Researcher: The target is the SET domain of human histone-lysine N-methyltransferase SETD1B: KKLKFCKSHIHDWGLFAMEPIAADEMVIEYVGQNIRQVIADMREKRYEDEGIGSSYMFRVDHDTIIDATKCGNFARFINHSCNPNCYAKVITVESQKKIVIYSKQHINVNEEITYDYK

The starting minibinder is: GIRIWAVASRRGKYLITELLKVNEESGAFTLLDVFAVKAKTEEEAISKVRERAEKYMREHRLKFELEEIEAYDGGNPVLLIFKPIN

Backbone model:
Amino acid sequence: KKLKFCKSHIHDWGLFAMEPIAADEMVIEYVGQNIRQVIADMREKRYEDEGIGSSYMFRVDHDTIIDATKCGNFARFINHSCNPNCYAKVITVESQKKIVIYSKQHINVNEEITYDYK
Amino acid sequence: GIRIWAVASRRGKYLITELLKVNEESGAFTLLDVFAVKAKTEEEAISKVRERAEKYMREHRLKFELEEIEAYDGGNPVLLIFKPIN
């Protein structure tokens, strides 16, 4: 889907729809490095020491995390909302778990993309 | 094409800036550097973020030049986009 990176209505930067998006369509994959929980814990401490103010980690399951802090795509900039227009779904492609963001409802042009971080 | 983005957000008196190597077609990036600059005005924020980004590019022999500036609300947030020099 065509998305635009610009100033968020919520926090800092965000992604916005540049075209209408029907409900339950794939919007963007949350790209990053698949890592185990123990590595994620070590990285969070390292990132803090390096002055990286936020770590961008998406939990896939109890032992698998996608780390988009140093390597990823613009899905990392999608903000949280308690009344979101998108949801995250775990899919498996070639034995690798991926997080994909899908629209929860129709999204108009220039609406900010959000999901519930939980 | 490939760009370098300086993506800055205000945290108190400082703008925390991530310097990213971005593939604009895919939206993929890698983080090159993180730095903080102290700035009170939008003009100061842009200037200091630019200076630190260009210093990084010089030190790493990356030939890029400023292409676009987006700044809001007195420097919160700020985005600088650098394009390759031919």

Modeller: Every structure and outcome here is a computed prediction rather than a measurement.

Researcher: What does A28S do to affinity for the target?

Modeller: It leaves predicted affinity about the same. Binder position 28, on strand 3, only grazes target G72 and N73 as either alanine or serine, so the added hydroxyl seems to find little use. The starting sequence remains the template, the best design so far.

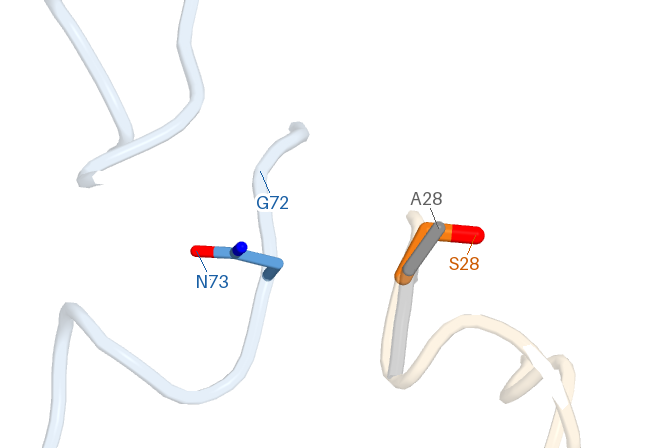
A28S beside target G72 and N73, with the old side chain gray, the new one orange and target residues blue. The close-ups each come from a single predicted structure, whose polar contacts are dashed; the text counts only contacts that most of the models share.

Researcher: How does E18Y alter the interaction?

Modeller: The predicted interaction is diminished. On binder strand 2, E18 forms a salt bridge with target R76. Tyrosine instead rests against target I52 and hydrogen-bonds to its backbone, which apparently does not repay the lost charge pair. E18 stays.

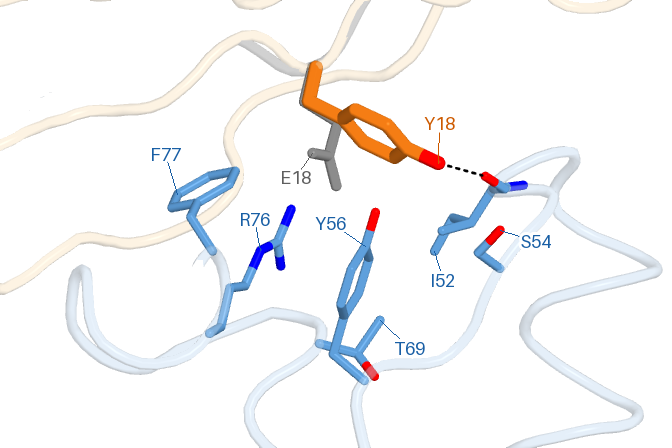
E18Y with target I52, Y56, R76 and F77.

Researcher: Is P77Q beneficial, detrimental or neutral?

Modeller: Beneficial, as modelled. P77, on binder strand 5, lies against target K7 and W13. Glutamine still touches W13, adds packing on target D12, and hydrogen-bonds to K7 and the D12 backbone. Proline's side chain cannot make such bonds, which probably explains the gain. This design becomes the template.

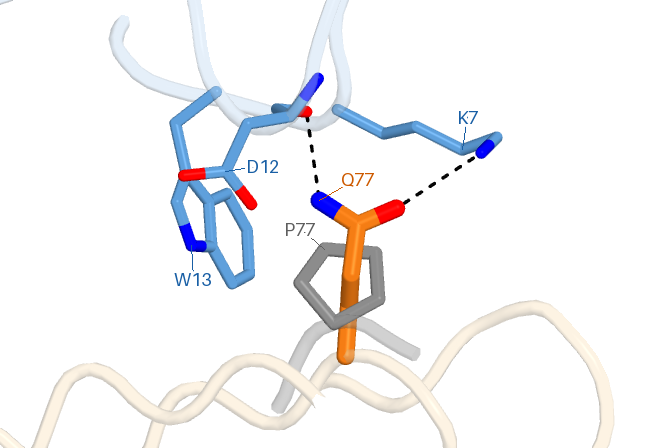
P77Q with target K7, D12 and W13.

Researcher: Is binding enhanced by W5Y/Y72H?

Modeller: No, predicted binding is essentially unaltered. On binder strand 1, Y5 covers target F5 and F74 as tryptophan does. On strand 4, H72 keeps tyrosine's contacts with target K7 and W13. Smaller aromatic rings appear to do similar work here, and the template is unchanged.

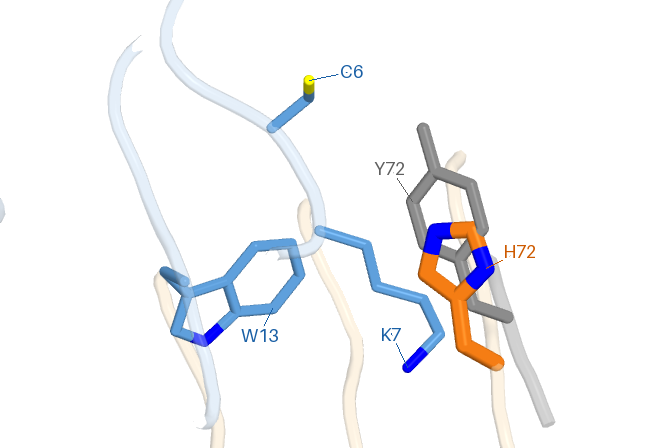
Y72H with target C6, K7 and W13.

Researcher: What happens to affinity with F29Y/L79A?

Modeller: It is predicted to fall. On binder strand 3, Y29 retains phenylalanine's packing against target C71, G72, N73 and R76, and adds hydrogen bonds to R76 and the target's A68 backbone. On strand 5, shortening L79 keeps contact with target W13 but loses target F5. That hydrophobic loss may outweigh the new bonds, though neither mutation is tested alone. Both are dropped.

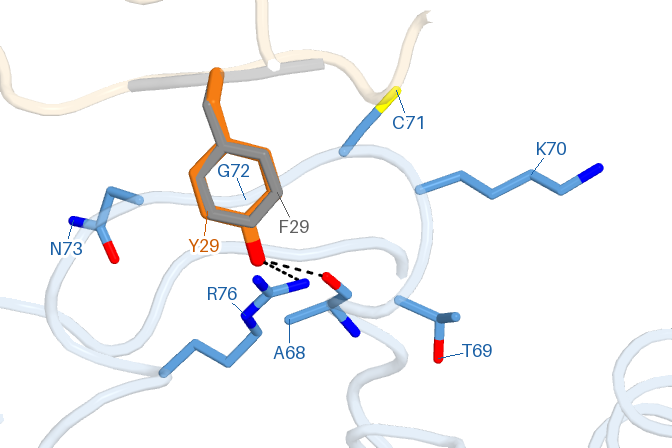
F29Y with target A68, C71, G72, N73 and R76.

Researcher: How does G27V/F29S change the interaction?

Modeller: The modelled interaction is greatly diminished. Both strand 3 positions keep their backbone hydrogen bonds, binder 27 with target F74 and binder 29 with target G72. Valine adds packing on target I28 and F74. Serine touches F74 too, but gives up the ring's broad contact with target C71, G72, N73 and R76. Losing that ring is the likelier cause, although valine may contribute. The template stands.

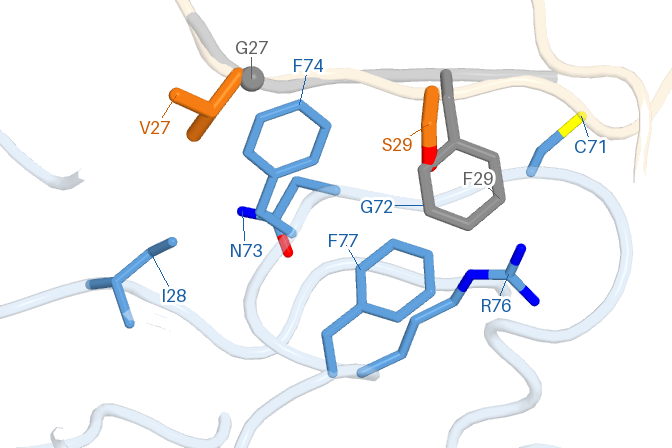
G27V/F29S with target I28, C71 through F74, and R76.

Researcher: Which label fits G27L/A28P: beneficial, detrimental or neutral?

Modeller: Detrimental, by prediction. Binder L27 keeps the backbone bond to target F74 and adds packing there, while P28, like alanine, only brushes target G72 and N73. These contacts do not explain the decline. Proline often fits poorly in strands, so strain is one possibility. Neither mutation is kept.

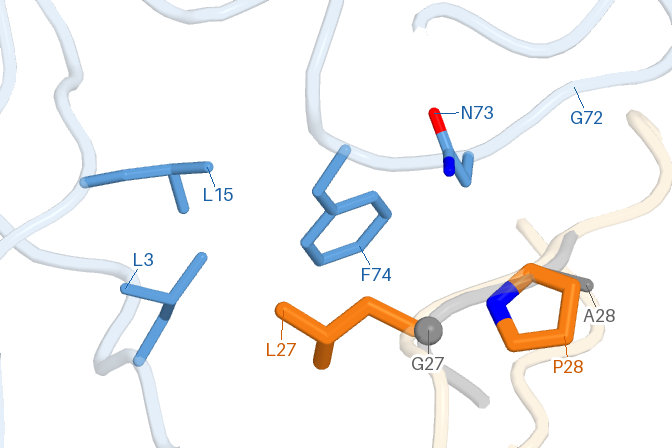
G27L/A28P with target L3, G72, N73 and F74.

Researcher: Does Y72H/Q77N enhance binding?

Modeller: Yes, predicted binding is enhanced. Binder H72 meets target K7 and W13 as tyrosine does. The shorter amide, N77, packs against both and hydrogen-bonds to target D12, replacing glutamine's bonds to K7 and the D12 backbone. Elsewhere, binder A8 recovers a backbone bond to W13, and binder R11 a salt bridge with D12. Since W5Y/Y72H is neutral, asparagine may matter more, but its effect is not isolated. Both mutations enter the template.

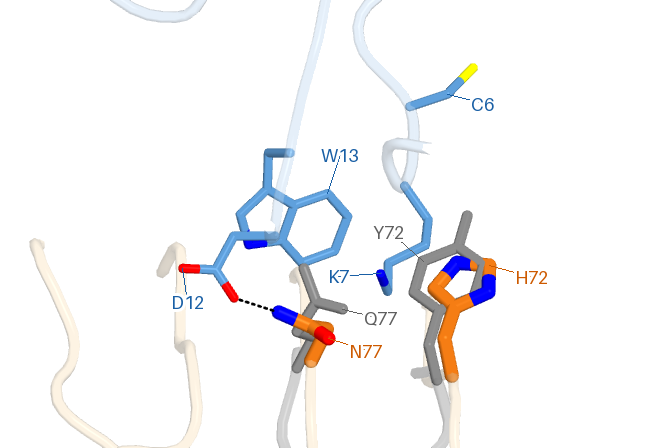
Y72H/Q77N with target K7, D12 and W13.

Researcher: What does G27L/T30K do to affinity?

Modeller: It leaves computed affinity about level. Binder L27 adds contact with target L3 and F74 while preserving the backbone bond, and K30, like threonine, only skims target K70. The template stays as it is. Leucine's tolerance here hints that proline is the difficulty in G27L/A28P.

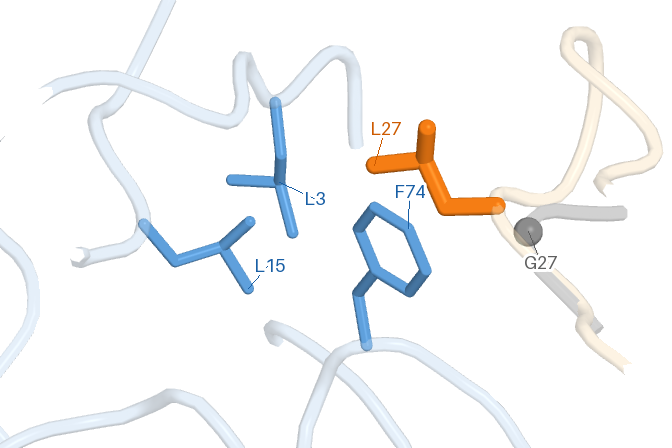
G27L with target L3, L15 and F74.

Researcher: How does W5H/S9T affect the interaction?

Modeller: It is predicted to weaken. On binder strand 1, H5 reaches target F74 but no longer target F5, while T9 keeps serine's packing on target D12 and hydrogen bond to target W13. Polar links from binder A8, D73 and N77 also disappear. Histidine may be too small and polar for the phenylalanine pair that tryptophan and tyrosine both span, though threonine could share the blame. The design is set aside.

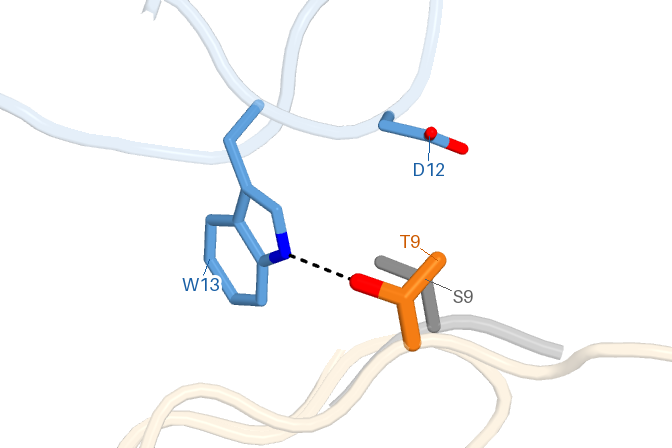
S9T with target D12 and W13.

Researcher: Would you call S9V/E68K beneficial, detrimental or neutral?

Modeller: Neutral, in the prediction. Binder V9 still touches target D12 but lacks the hydroxyl for serine's bond to target W13, suggesting that bond is dispensable. Binder position 68, on strand 4, has no lasting target contact with either charge. The template does not change.

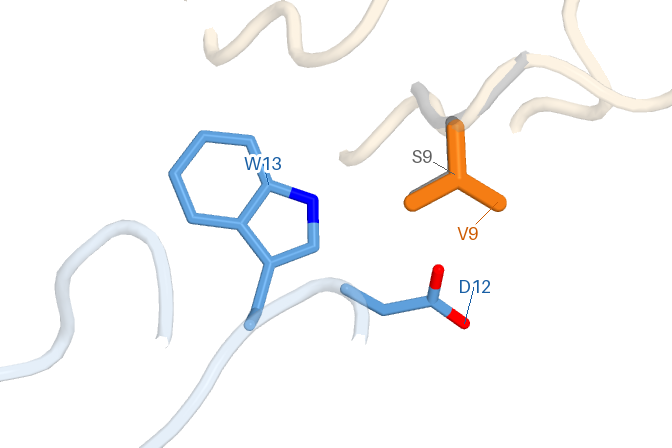
S9V with target D12 and W13.

Researcher: Is binding enhanced by D73Q?

Modeller: No, it is expected to stay much the same. This binder loop residue trades a salt bridge with target K7 for packing against it. That charge pair appears replaceable, but with no gain the template keeps D73.

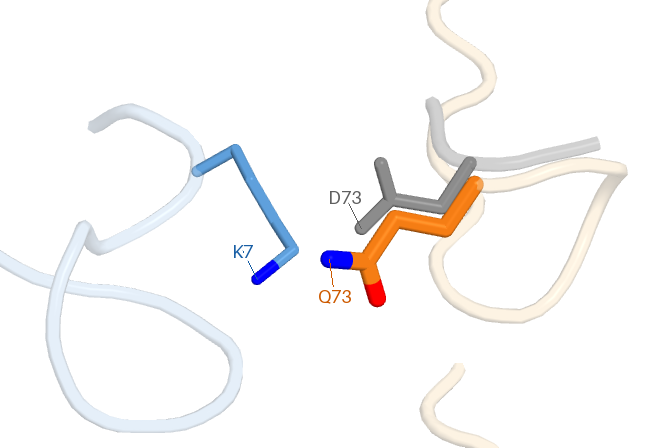
D73Q with target K7.

Researcher: What is the effect of A8L/E70I on affinity?

Modeller: It reduces predicted affinity. On binder strand 1, L8 keeps alanine's backbone bond to target W13 and adds no packing. On strand 4, I70 loses glutamate's faint contact with W13. Binder D73 also loses its salt bridge, but that happens in neutral designs too, so the contacts offer no clear cause. Both mutations are discarded.

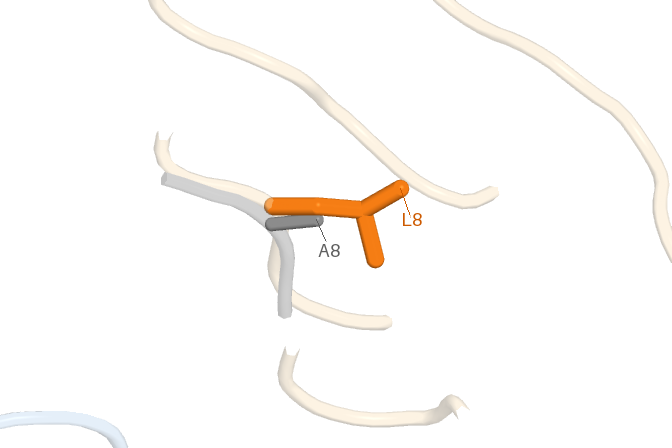
A8L, with no target residue near enough to draw.

Researcher: How does G27Y/F29D alter the interaction?

Modeller: The predicted interaction is greatly diminished. In the template, these positions pair with the backbone of target F74 and G72. The mutant cannot be placed reliably, so its contacts are unknown. As with G27V/F29S, a small polar residue replacing the binder's F29 ring is a plausible cause, but tyrosine's bulk may also matter. The template is retained.

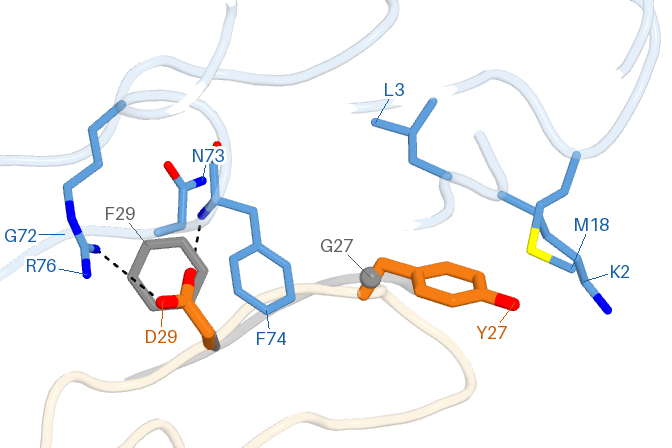
G27Y/F29D, with the old binder laid onto the new pose, near target G72, N73, F74 and R76.

Researcher: Is I16Q/E68K beneficial, detrimental or neutral?

Modeller: Beneficial, as computed. On binder strand 2, I16 makes no persistent target contact, whereas glutamine's amide hydrogen-bonds to the backbone of target G51, in a loop. Binder position 68 again has no stable contact before or after. The new bond is the likelier explanation, although the charge reversal could contribute. Both mutations are carried forward.

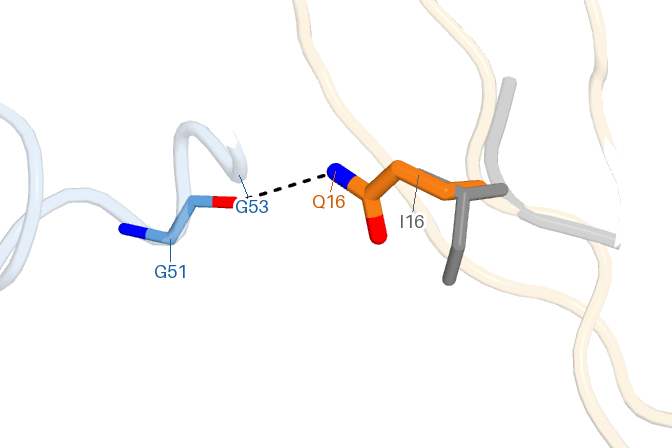
I16Q with target G51 and G53.

Researcher: Which design is best overall?

Modeller: The one carrying I16Q/E68K/Y72H/P77N relative to the start. It is predicted to be far better than the starting design, with a confidently modelled interface: GIRIWAVASRRGKYLQTELLKVNEESGAFTLLDVFAVKAKTEEEAISKVRERAEKYMREHRLKFELEKIEAHDGGNNVLLIFKPIN

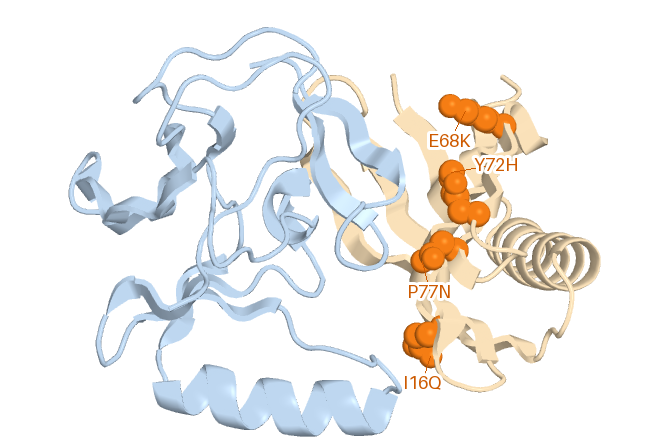
The final complex, with the target pale blue, the binder pale orange and side chains that differ from the start as orange spheres.

Researcher: What does this target want from a binder?

Modeller: The predictions favor a strand whose backbone pairs with target F74, G72 and K70 through binder positions 27, 29 and 31, with a phenylalanine ring at 29. They also favor hydrophobic cover for target F5, W13 and F74, supplied by a large aromatic at binder position 5 along with V7, V22 and L79.

Around that core, they favor polar partners: binder E18 for target R76, Q16 for the target's G51 backbone, and R11 and the short amide N77 for target D12. A ring at binder position 72 lies against target K7 and W13. Binder positions 9, 30 and 73 appear more forgiving.

The predictions argue against trading binder E18 for tyrosine. On the less certain evidence of paired mutations, they also disfavor histidine at 5, alanine at 79, proline at 28, the A8L/E70I combination and, most strongly, small polar residues at 29.